# Substitutions in a nanobody designed against a CheY-like receiver from Nitrosotalea

The site on the CheY-like receiver from Nitrosotalea posed a problem of mixed chemistry. Aromatic and aliphatic side chains from helices and a loop lay beside several acidic residues and a lysine, so a binder had to cover nonpolar surface while leaving the nearby charges either paired or solvated. All structures and binding outcomes described here were predicted by computation, and none came from an experiment.

Target sequence: MSDEANREKHTYTALVVDDDEDTVNLFTEFLEIYDVAVVGKAFDGRQAAQIFQDMSPDIIFSDVMMPEYDGFYALENIKKIKPQAIMVMITGDVRADTIHKLEKLGADAIIYKPFDMQSVMKTVNNLLAKTVCPTSNT

Starting nanobody (VHH) sequence: QLQLVESGGGLVQAGGSMRLSCAASGFIDNRQVGWHRQAPGKQRELVAKIGNDMSLSDDSVKGRFTISRDNTKNTVYLQMNSLKVEDTAVYYCAAGRYSNRDSFDYWGQGTQVTVSS

Predicted structure:
């Protein structure tokens, strides 16, 4: 067919998790500009775990502070489903106990608010480069 | 009626730096704010935009321009570093609702930036 130069090449898929719909939609727009396909949007940590199980995205971006089922819940439950899941946590809270808890639960990166997408994508590309070359670290 | 007033433009040598300010007459919380520019004979183009917590810059200014906001002052800034002659333009501040991707309802009058070689 003629105009299927539209053969879409999405190298990576993402799940975006934040309780604020406007934030989810804006972050989705920005990720799409960087050729990251957002395949799921979740508004709490329980939805995030459910969508992750259904869609198996390459990357999960999750805010930490959300009502009821927060980013810690999402991180813990998604890592139980798949320990190799790439979890990028986004927070305005720089307190050491918050950061320690994210690290202990297995966050692959922590992005601090406010952020620009160039910095986010640098972090993401580094994480994805590691997964392309499988680590045999016992 | 939200009004936007740009300031900080002027003449600068290539390689120099300049900071533009966009003062809003009311709250800009929950709005996306963009800096656009228009060179003579060219279409207005988005340079950078910022939401509450995240920002994006156009590839033509990537690494050189930084957009930021201070909601307590209802002000958005554009820090421009490593300026080039091709950055010469009128720079406009614009604000809009998040629900209108790349759509801006309020525009400032513009401030001239001239980069000399």
């Amino acid at each position: 067919m003629s105009d299927e130069a539209n053969r879409e090449k999405h190298t990576y898929t993402a799940l975006v998790v934040d309780d604020d719909e406007d934030t989810v939609n804006l972050f989705t727009e920005f990720l799409e500009i960087y050729d990251v396909a957002v395949v799921g949007k979740a508004f709490d940590g329980r939805q995030a775990a459910q969508i992750f199980q259904d869609m198996s995205p390459d990357i999960i971006f999750s805010d930490v502070m959300m009502p009821e089922y927060d980013g810690f819940y999402a991180l813990e439950n998604i890592k139980k489903i798949k320990p190799q899941a790439i979890m990028v946590m986004i927070t305005g809270d720089v307190r050491a106990d918050t950061i320690h808890k994210l690290e202990k639960l297995g966050a692959d990166a922590i992005i601090y608010k406010p952020f620009d997408m160039q910095s986010v994508m640098k972090t993401v590309n580094n994480l994805l480069a590691k997964t392309v070359c499988p680590t045999s670290n016992t | 009626q939200l009004q936007l007033v740009e300031s900080g433009g002027g003449l600068v040598q290539a390689g120099g730096s300049m900071r533009l300010s966009c003062a809003a007459s009311g709250f800009i919380d929950n709005r996306q704010v963009g800096w656009h520019r228009q060179a003579p004979g060219k279409q207005r183009e988005l340079v950078a935009k910022i939401g509450n917590d995240m920002s994006l810059s156009d590839d033509s200014v990537k690494g050189r321009f930084t957009i930021s906001r201070d909601n307590t002052k209802n002000t958005v800034y554009l820090q421009m570093n490593s300026l080039k002659v091709e950055d010469t333009a009128v720079y406009y501040c614009a604000a809009g609702r998040y629900s209108n991707r790349d759509s801006f309802d309020y525009w400032g009058q513009g401030t001239q930036v001239t980069v000399s070689s």

Residues were numbered sequentially along each chain, without an antibody numbering scheme. In the starting model, CDR2 of the binder supplied most of the interface, lying across target L26, F27, E29, F30, K113, F115 and M117. CDR3 reached target D22, E29 and E32, and framework K62 rested against target Q118. Each mutant was compared with the parent sequence, meaning the best design at that point.

## 1. M54L

M54L, in CDR2, was predicted to be strongly deleterious. The methionine had nestled among target L26, F27, F30 and F115, whereas the leucine mutant could not be placed reliably on the target. Since both residues are hydrophobic, the difference probably lay in shape, with leucine unable to reproduce the fit of the longer, more flexible methionine. The starting design remained the parent sequence.

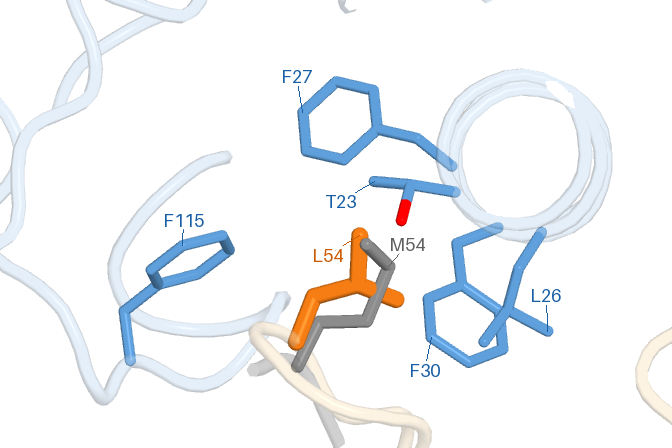
Binder M54L, with the old side chain in gray, the new one in orange, and target T23, L26, F27, F30 and F115 in blue. Dashes in these pictures mark polar contacts in a single prediction; the text counts only contacts that most of the models share.

## 2. R31Y

The CDR1 substitution R31Y was predicted to be beneficial and was carried forward. Neither arginine nor tyrosine made a persistent contact with the target, so the contacts did not explain the gain.

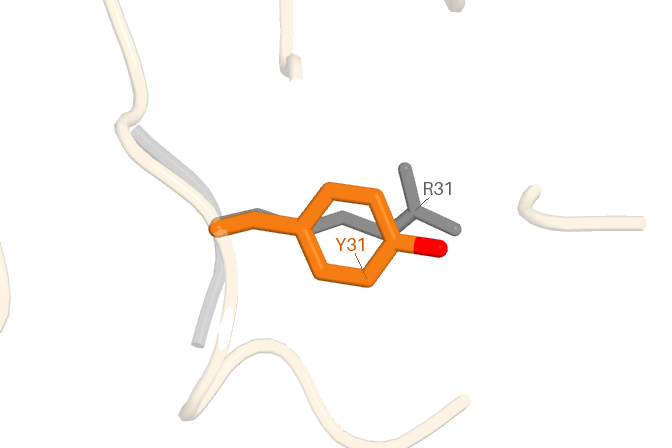
Binder R31Y, with no target residue near enough to be drawn.

## 3. S55K

For S55K, in CDR2, the predicted effect was severely deleterious, and serine was retained. The backbone of S55 had formed hydrogen bonds with the backbone of target F115 and M117; with lysine, no dependable binding mode emerged. Lysine has the same backbone groups, which suggested that its long, charged side chain prevented the close approach those bonds required.

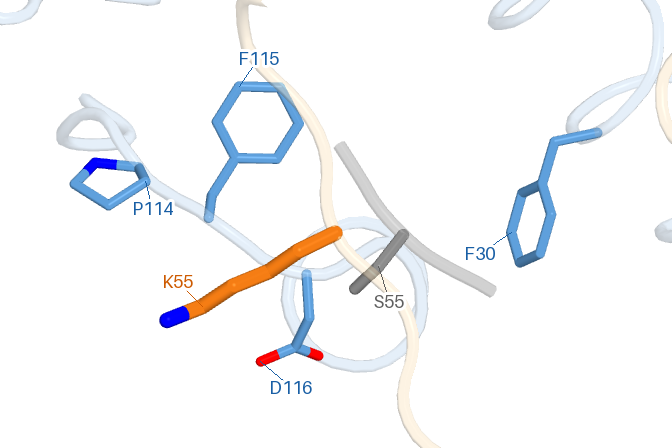
Binder S55K beside target F30, P114, F115 and D116.

## 4. M54V+S55Y

Together, M54V+S55Y were predicted to be strongly deleterious and were not kept. In the parent sequence, these CDR2 neighbors combined hydrophobic packing with backbone pairing to target F115 and M117. The mutant had no well-defined position on the target. A shorter side chain at 54, a bulkier one at 55, or both could have been responsible.

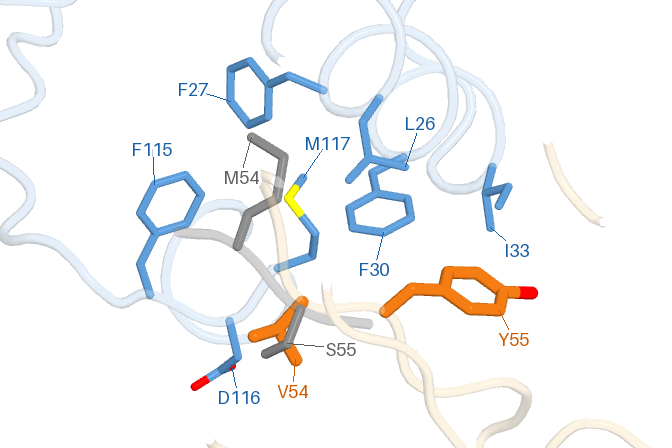
Binder M54V+S55Y laid onto the parent's pose, with target L26, F27, F30, F115 and M117.

## 5. M54V

M54V alone was also predicted to be highly deleterious, leaving the parent sequence unchanged. Even with binder S55 intact, no credible complex was obtained, so valine was sufficient to disrupt the modelled interface. Its short side chain probably could not fill the space that methionine occupied among target L26, F27, F30 and F115.

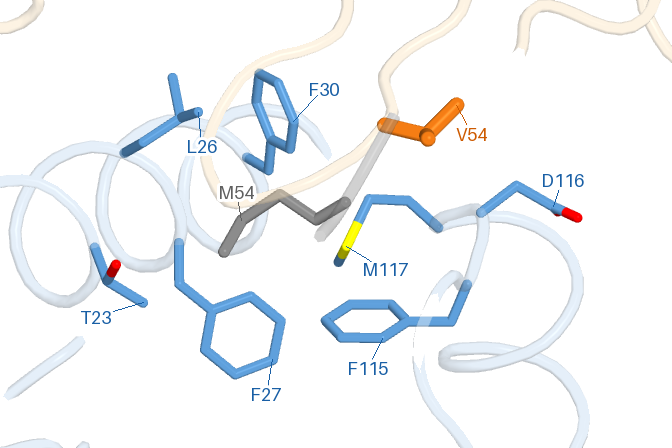
Binder M54V superimposed on the parent's pose, among target L26, F27, F30 and F115.

## 6. N52K

A beneficial effect was predicted for N52K, which joined R31Y in the parent sequence. The CDR2 asparagine had no lasting contact with the target, while the lysine just reached target D20 and T23. A long, positively charged side chain plausibly suited this acidic edge of the site, where electrostatic attraction would not require tight packing.

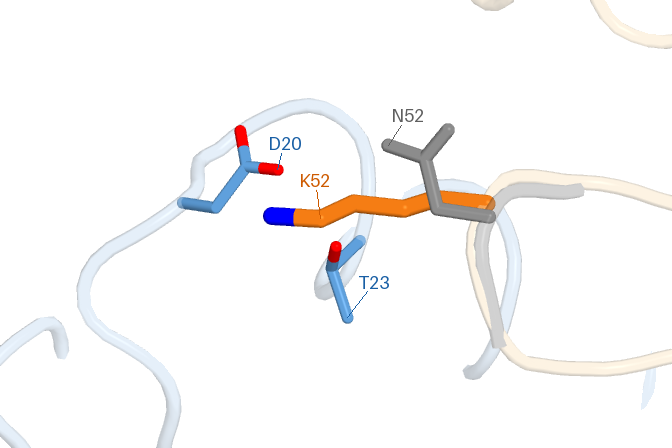
Binder N52K near target D20 and T23.

## 7. L56Y+S57T

The CDR2 pair L56Y+S57T was predicted to be neutral and was not adopted. Binder L56 had lain against target F30, I33, Y34 and M117. Tyrosine kept all but the M117 contact, and threonine grazed target Y34 where serine had made no steady contact. In CDR3, S99 gained packing against target N25, while Y98 lost its contact with target L26 and R101 its salt bridge to target E32. These gains and losses may have offset one another.

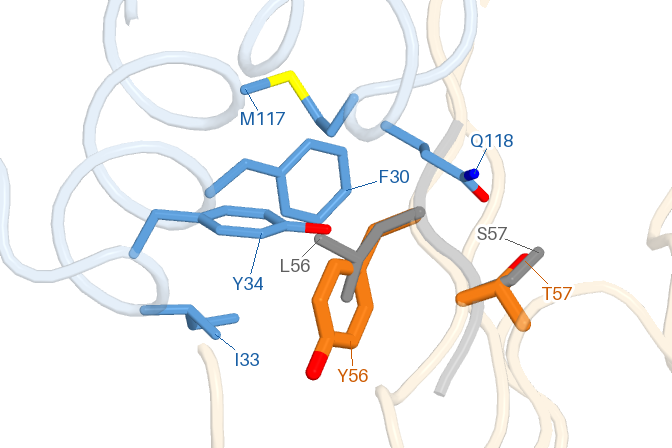
Binder L56Y+S57T with target F30, I33, Y34, M117 and Q118.

## 8. L56K+Y98F

Combining L56K+Y98F, in CDR2 and CDR3 respectively, was predicted to be strongly deleterious, and both were discarded. Binder L56 had covered target F30, I33, Y34 and M117, and binder Y98 had leaned on target D22 and L26, but the mutant found no reliable orientation. Placing a charge on the hydrophobic patch seemed a likelier cause than removing the tyrosine hydroxyl, although neither substitution was examined alone.

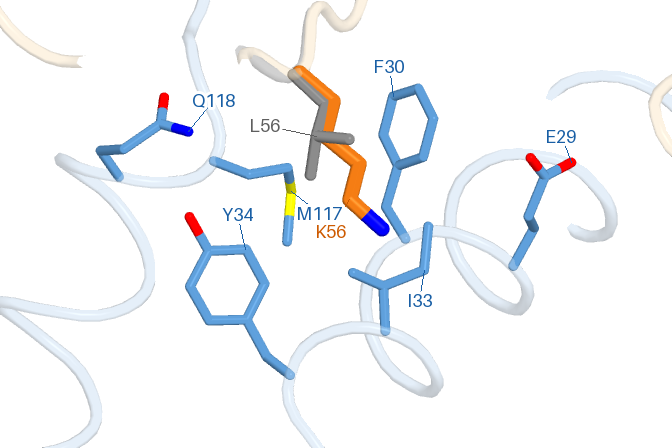
Binder L56K laid onto the parent's pose, facing target F30, I33, Y34 and M117.

## 9. M54I+L56F

The prediction for M54I+L56F, both in CDR2, was neutral, so the parent sequence stood. Isoleucine kept the methionine's contacts with target F27, F30 and F115, gave up T23 and L26, and added M117. Phenylalanine at binder position 56 stayed against target F30, I33 and Y34 but lost M117. The two side chains thus appeared to divide the hydrophobic surface differently. Methionine was not indispensable at 54, but whether isoleucine needed the accompanying phenylalanine remained unknown.

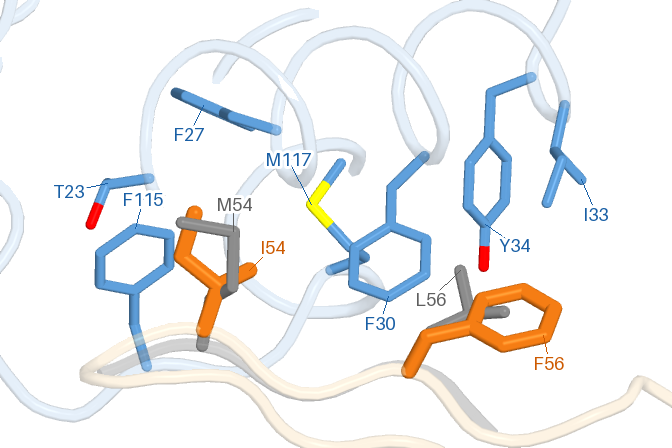
Binder M54I+L56F among target F27, F30, I33, Y34, F115 and M117.

## 10. K52R+S55E

K52R+S55E, in CDR2, was predicted to be severely deleterious and was set aside. Binder K52 had lightly touched target D20 and T23, and binder S55 had paired with the backbone of target F115 and M117. The mutant could not be positioned with confidence. Because arginine preserved the charge at 52, glutamate was the more plausible cause, in line with the effect of S55K, but the pair did not isolate it.

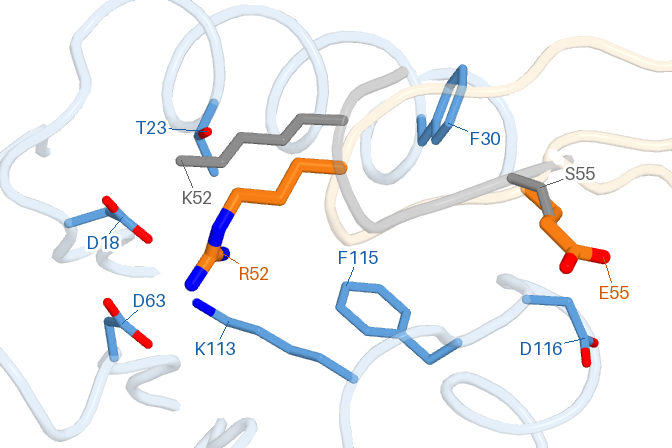
Binder K52R+S55E superimposed on the parent's pose, with target D18, T23, F30, K113, F115 and D116.

## 11. G51V

Introducing G51V into CDR2 was predicted to be deleterious, and glycine was kept. Glycine had only brushed target L26, whereas valine packed against both L26 and F30. However, binder D53 lost its salt bridge to target K113 while gaining contact with P114, and binder R101 lost its packing against target E29 and its salt bridge to E32. The added bulk probably shifted the binder, improving local packing at the expense of ion pairs elsewhere.

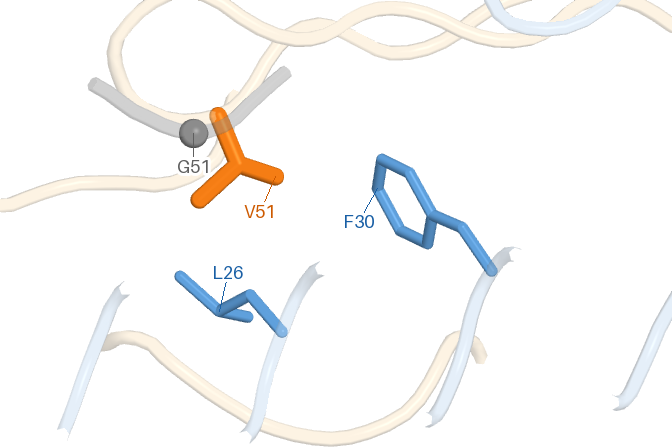
Binder G51V next to target L26 and F30.

## 12. Q32L+L56I

The Q32L+L56I combination was predicted to be beneficial, and this mutant became the parent sequence. In CDR1, glutamine had made only glancing contact with target L26 and E29, while leucine packed against L26. In CDR2, isoleucine preserved the contacts with target F30, I33, Y34 and M117. The gain came despite loss of the salt bridge between binder R101 and target E32. Better nonpolar coverage of target L26 was one possible reason, but the two contributions could not be separated.

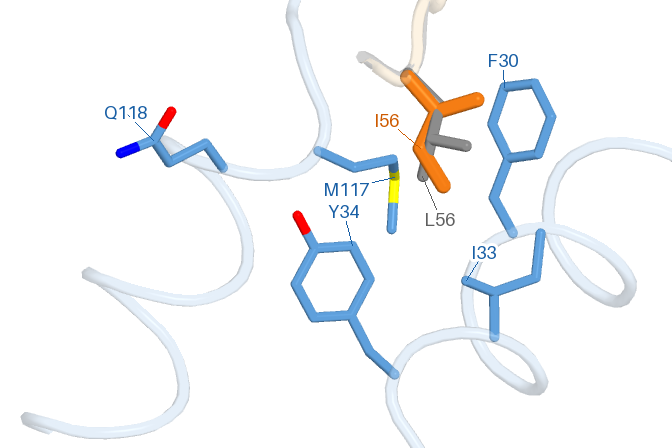
Binder L56I with target F30, I33, Y34, M117 and Q118.

## 13. D53Q

D53Q, in CDR2, was predicted to be strongly deleterious and was not carried forward. Glutamine still lay against target K113 and kept the backbone hydrogen bond to target F115, but its neutral amide could not form the aspartate's salt bridge with K113. A new hydrogen bond from framework K62 to target Y34 did not compensate. With the other local contacts preserved, the negative charge appeared to be the important property at this position.

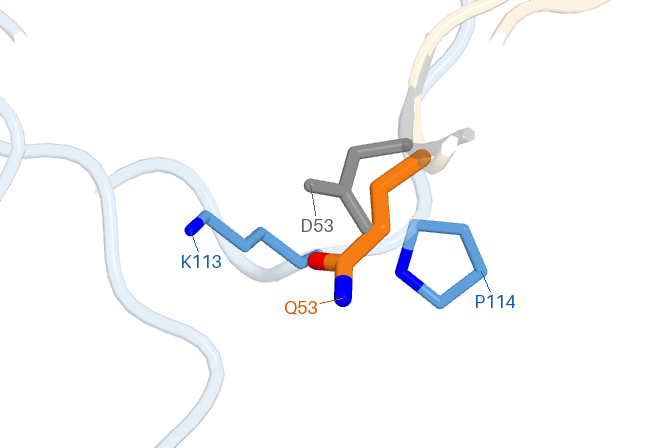
Binder D53Q beside target K113 and P114.

## 14. G51I

For G51I, the prediction was highly deleterious, and the parent sequence kept its CDR2 glycine. Isoleucine turned a marginal contact with target L26 into packing, and binder M54 gained contact with target T23. At the same time, binder L32 lost its packing against L26, and binder D53 lost its salt bridge to target K113. Valine had broken the same ion pair, suggesting that bulk at 51 disturbed the placement of the neighboring residues.

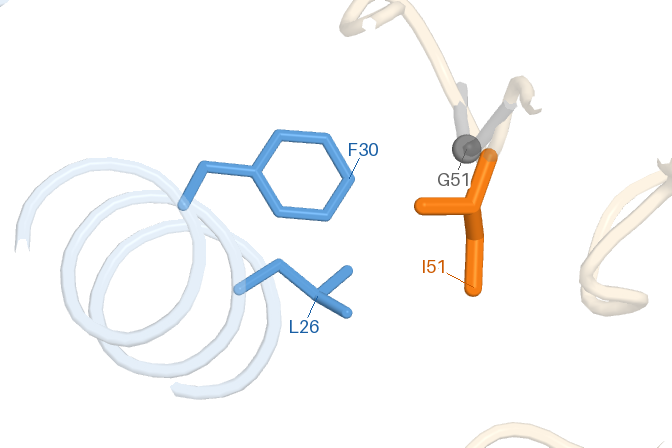
Binder G51I alongside target L26 and F30.

## 15. D102N

The CDR3 substitution D102N was predicted to be neutral and was not retained. The aspartate had been near the like-charged target E29 in the starting model, but it had no steady target contact in the current parent sequence. Asparagine only skimmed E29. There was probably little repulsion left to relieve.

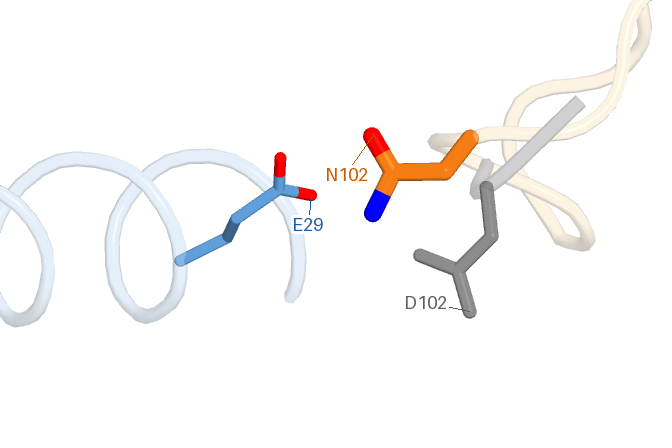
Binder D102N near target E29.

## 16. D53W+M54Y

A strongly deleterious effect was predicted for D53W+M54Y, and the parent sequence was unchanged. These CDR2 positions had supplied the salt bridge to target K113 and the packing among target L26, F27, F30 and F115. With two large aromatic residues in their place, no trustworthy complex was modelled. Loss of the charge and steric crowding were both plausible causes.

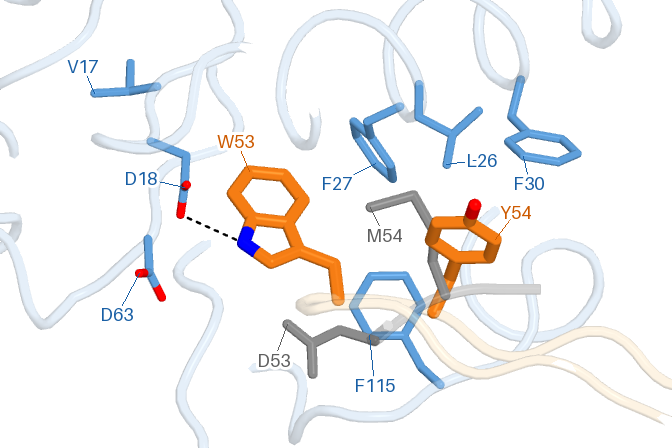
Binder D53W+M54Y with target D18, L26, F27, F30, D63 and F115.

## The best design and the preferences of the site

The best design was the mutant of section 12, which carried R31Y+Q32L+N52K+L56I. It was predicted to be far better than the starting nanobody, although its interface was modelled with only moderate confidence.

Final sequence: QLQLVESGGGLVQAGGSMRLSCAASGFIDNYLVGWHRQAPGKQRELVAKIGKDMSISDDSVKGRFTISRDNTKNTVYLQMNSLKVEDTAVYYCAAGRYSNRDSFDYWGQGTQVTVSS

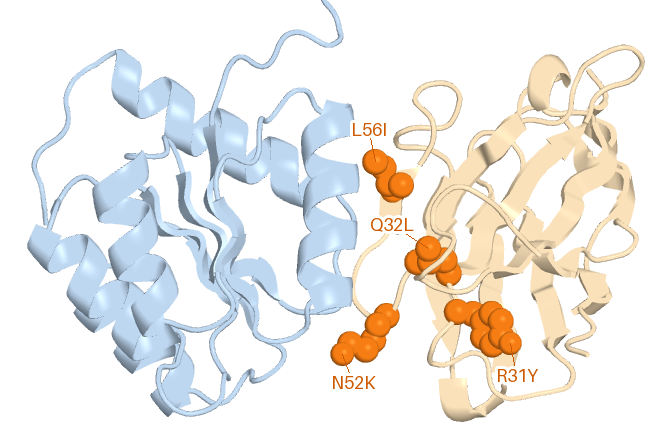
The whole final complex, with the target in pale blue, the binder in pale orange, and the side chains that differ from the start as orange spheres.

The predictions favored an interface carried by binder positions 51 to 56 in CDR2. Glycine suited position 51, and aspartate at 53 paired with target K113. Position 54 called for a hydrophobic side chain fitted to target L26, F27, F30 and F115: methionine served, as did isoleucine in the company of F56. A small serine was favored at 55, where the backbone bonded to target F115 and M117. Position 56 was more permissive, with aliphatic or aromatic residues covering target F30, I33 and Y34.

Around this core, the favored design met the acidic rim with basic residues, binder K52 forming a salt bridge with target D20 in the final model, and binder K49 and R101 with target E29. Binder L32 and Y98 covered target L26, and tyrosine was preferred at binder position 31 for no evident structural reason. The predictions argued against bulk at 51, loss of the negative charge at 53, leucine or valine at 54, and lysine at 55. On the weaker evidence of paired substitutions, they also disfavored other large residues at 55 and a positive charge at 56.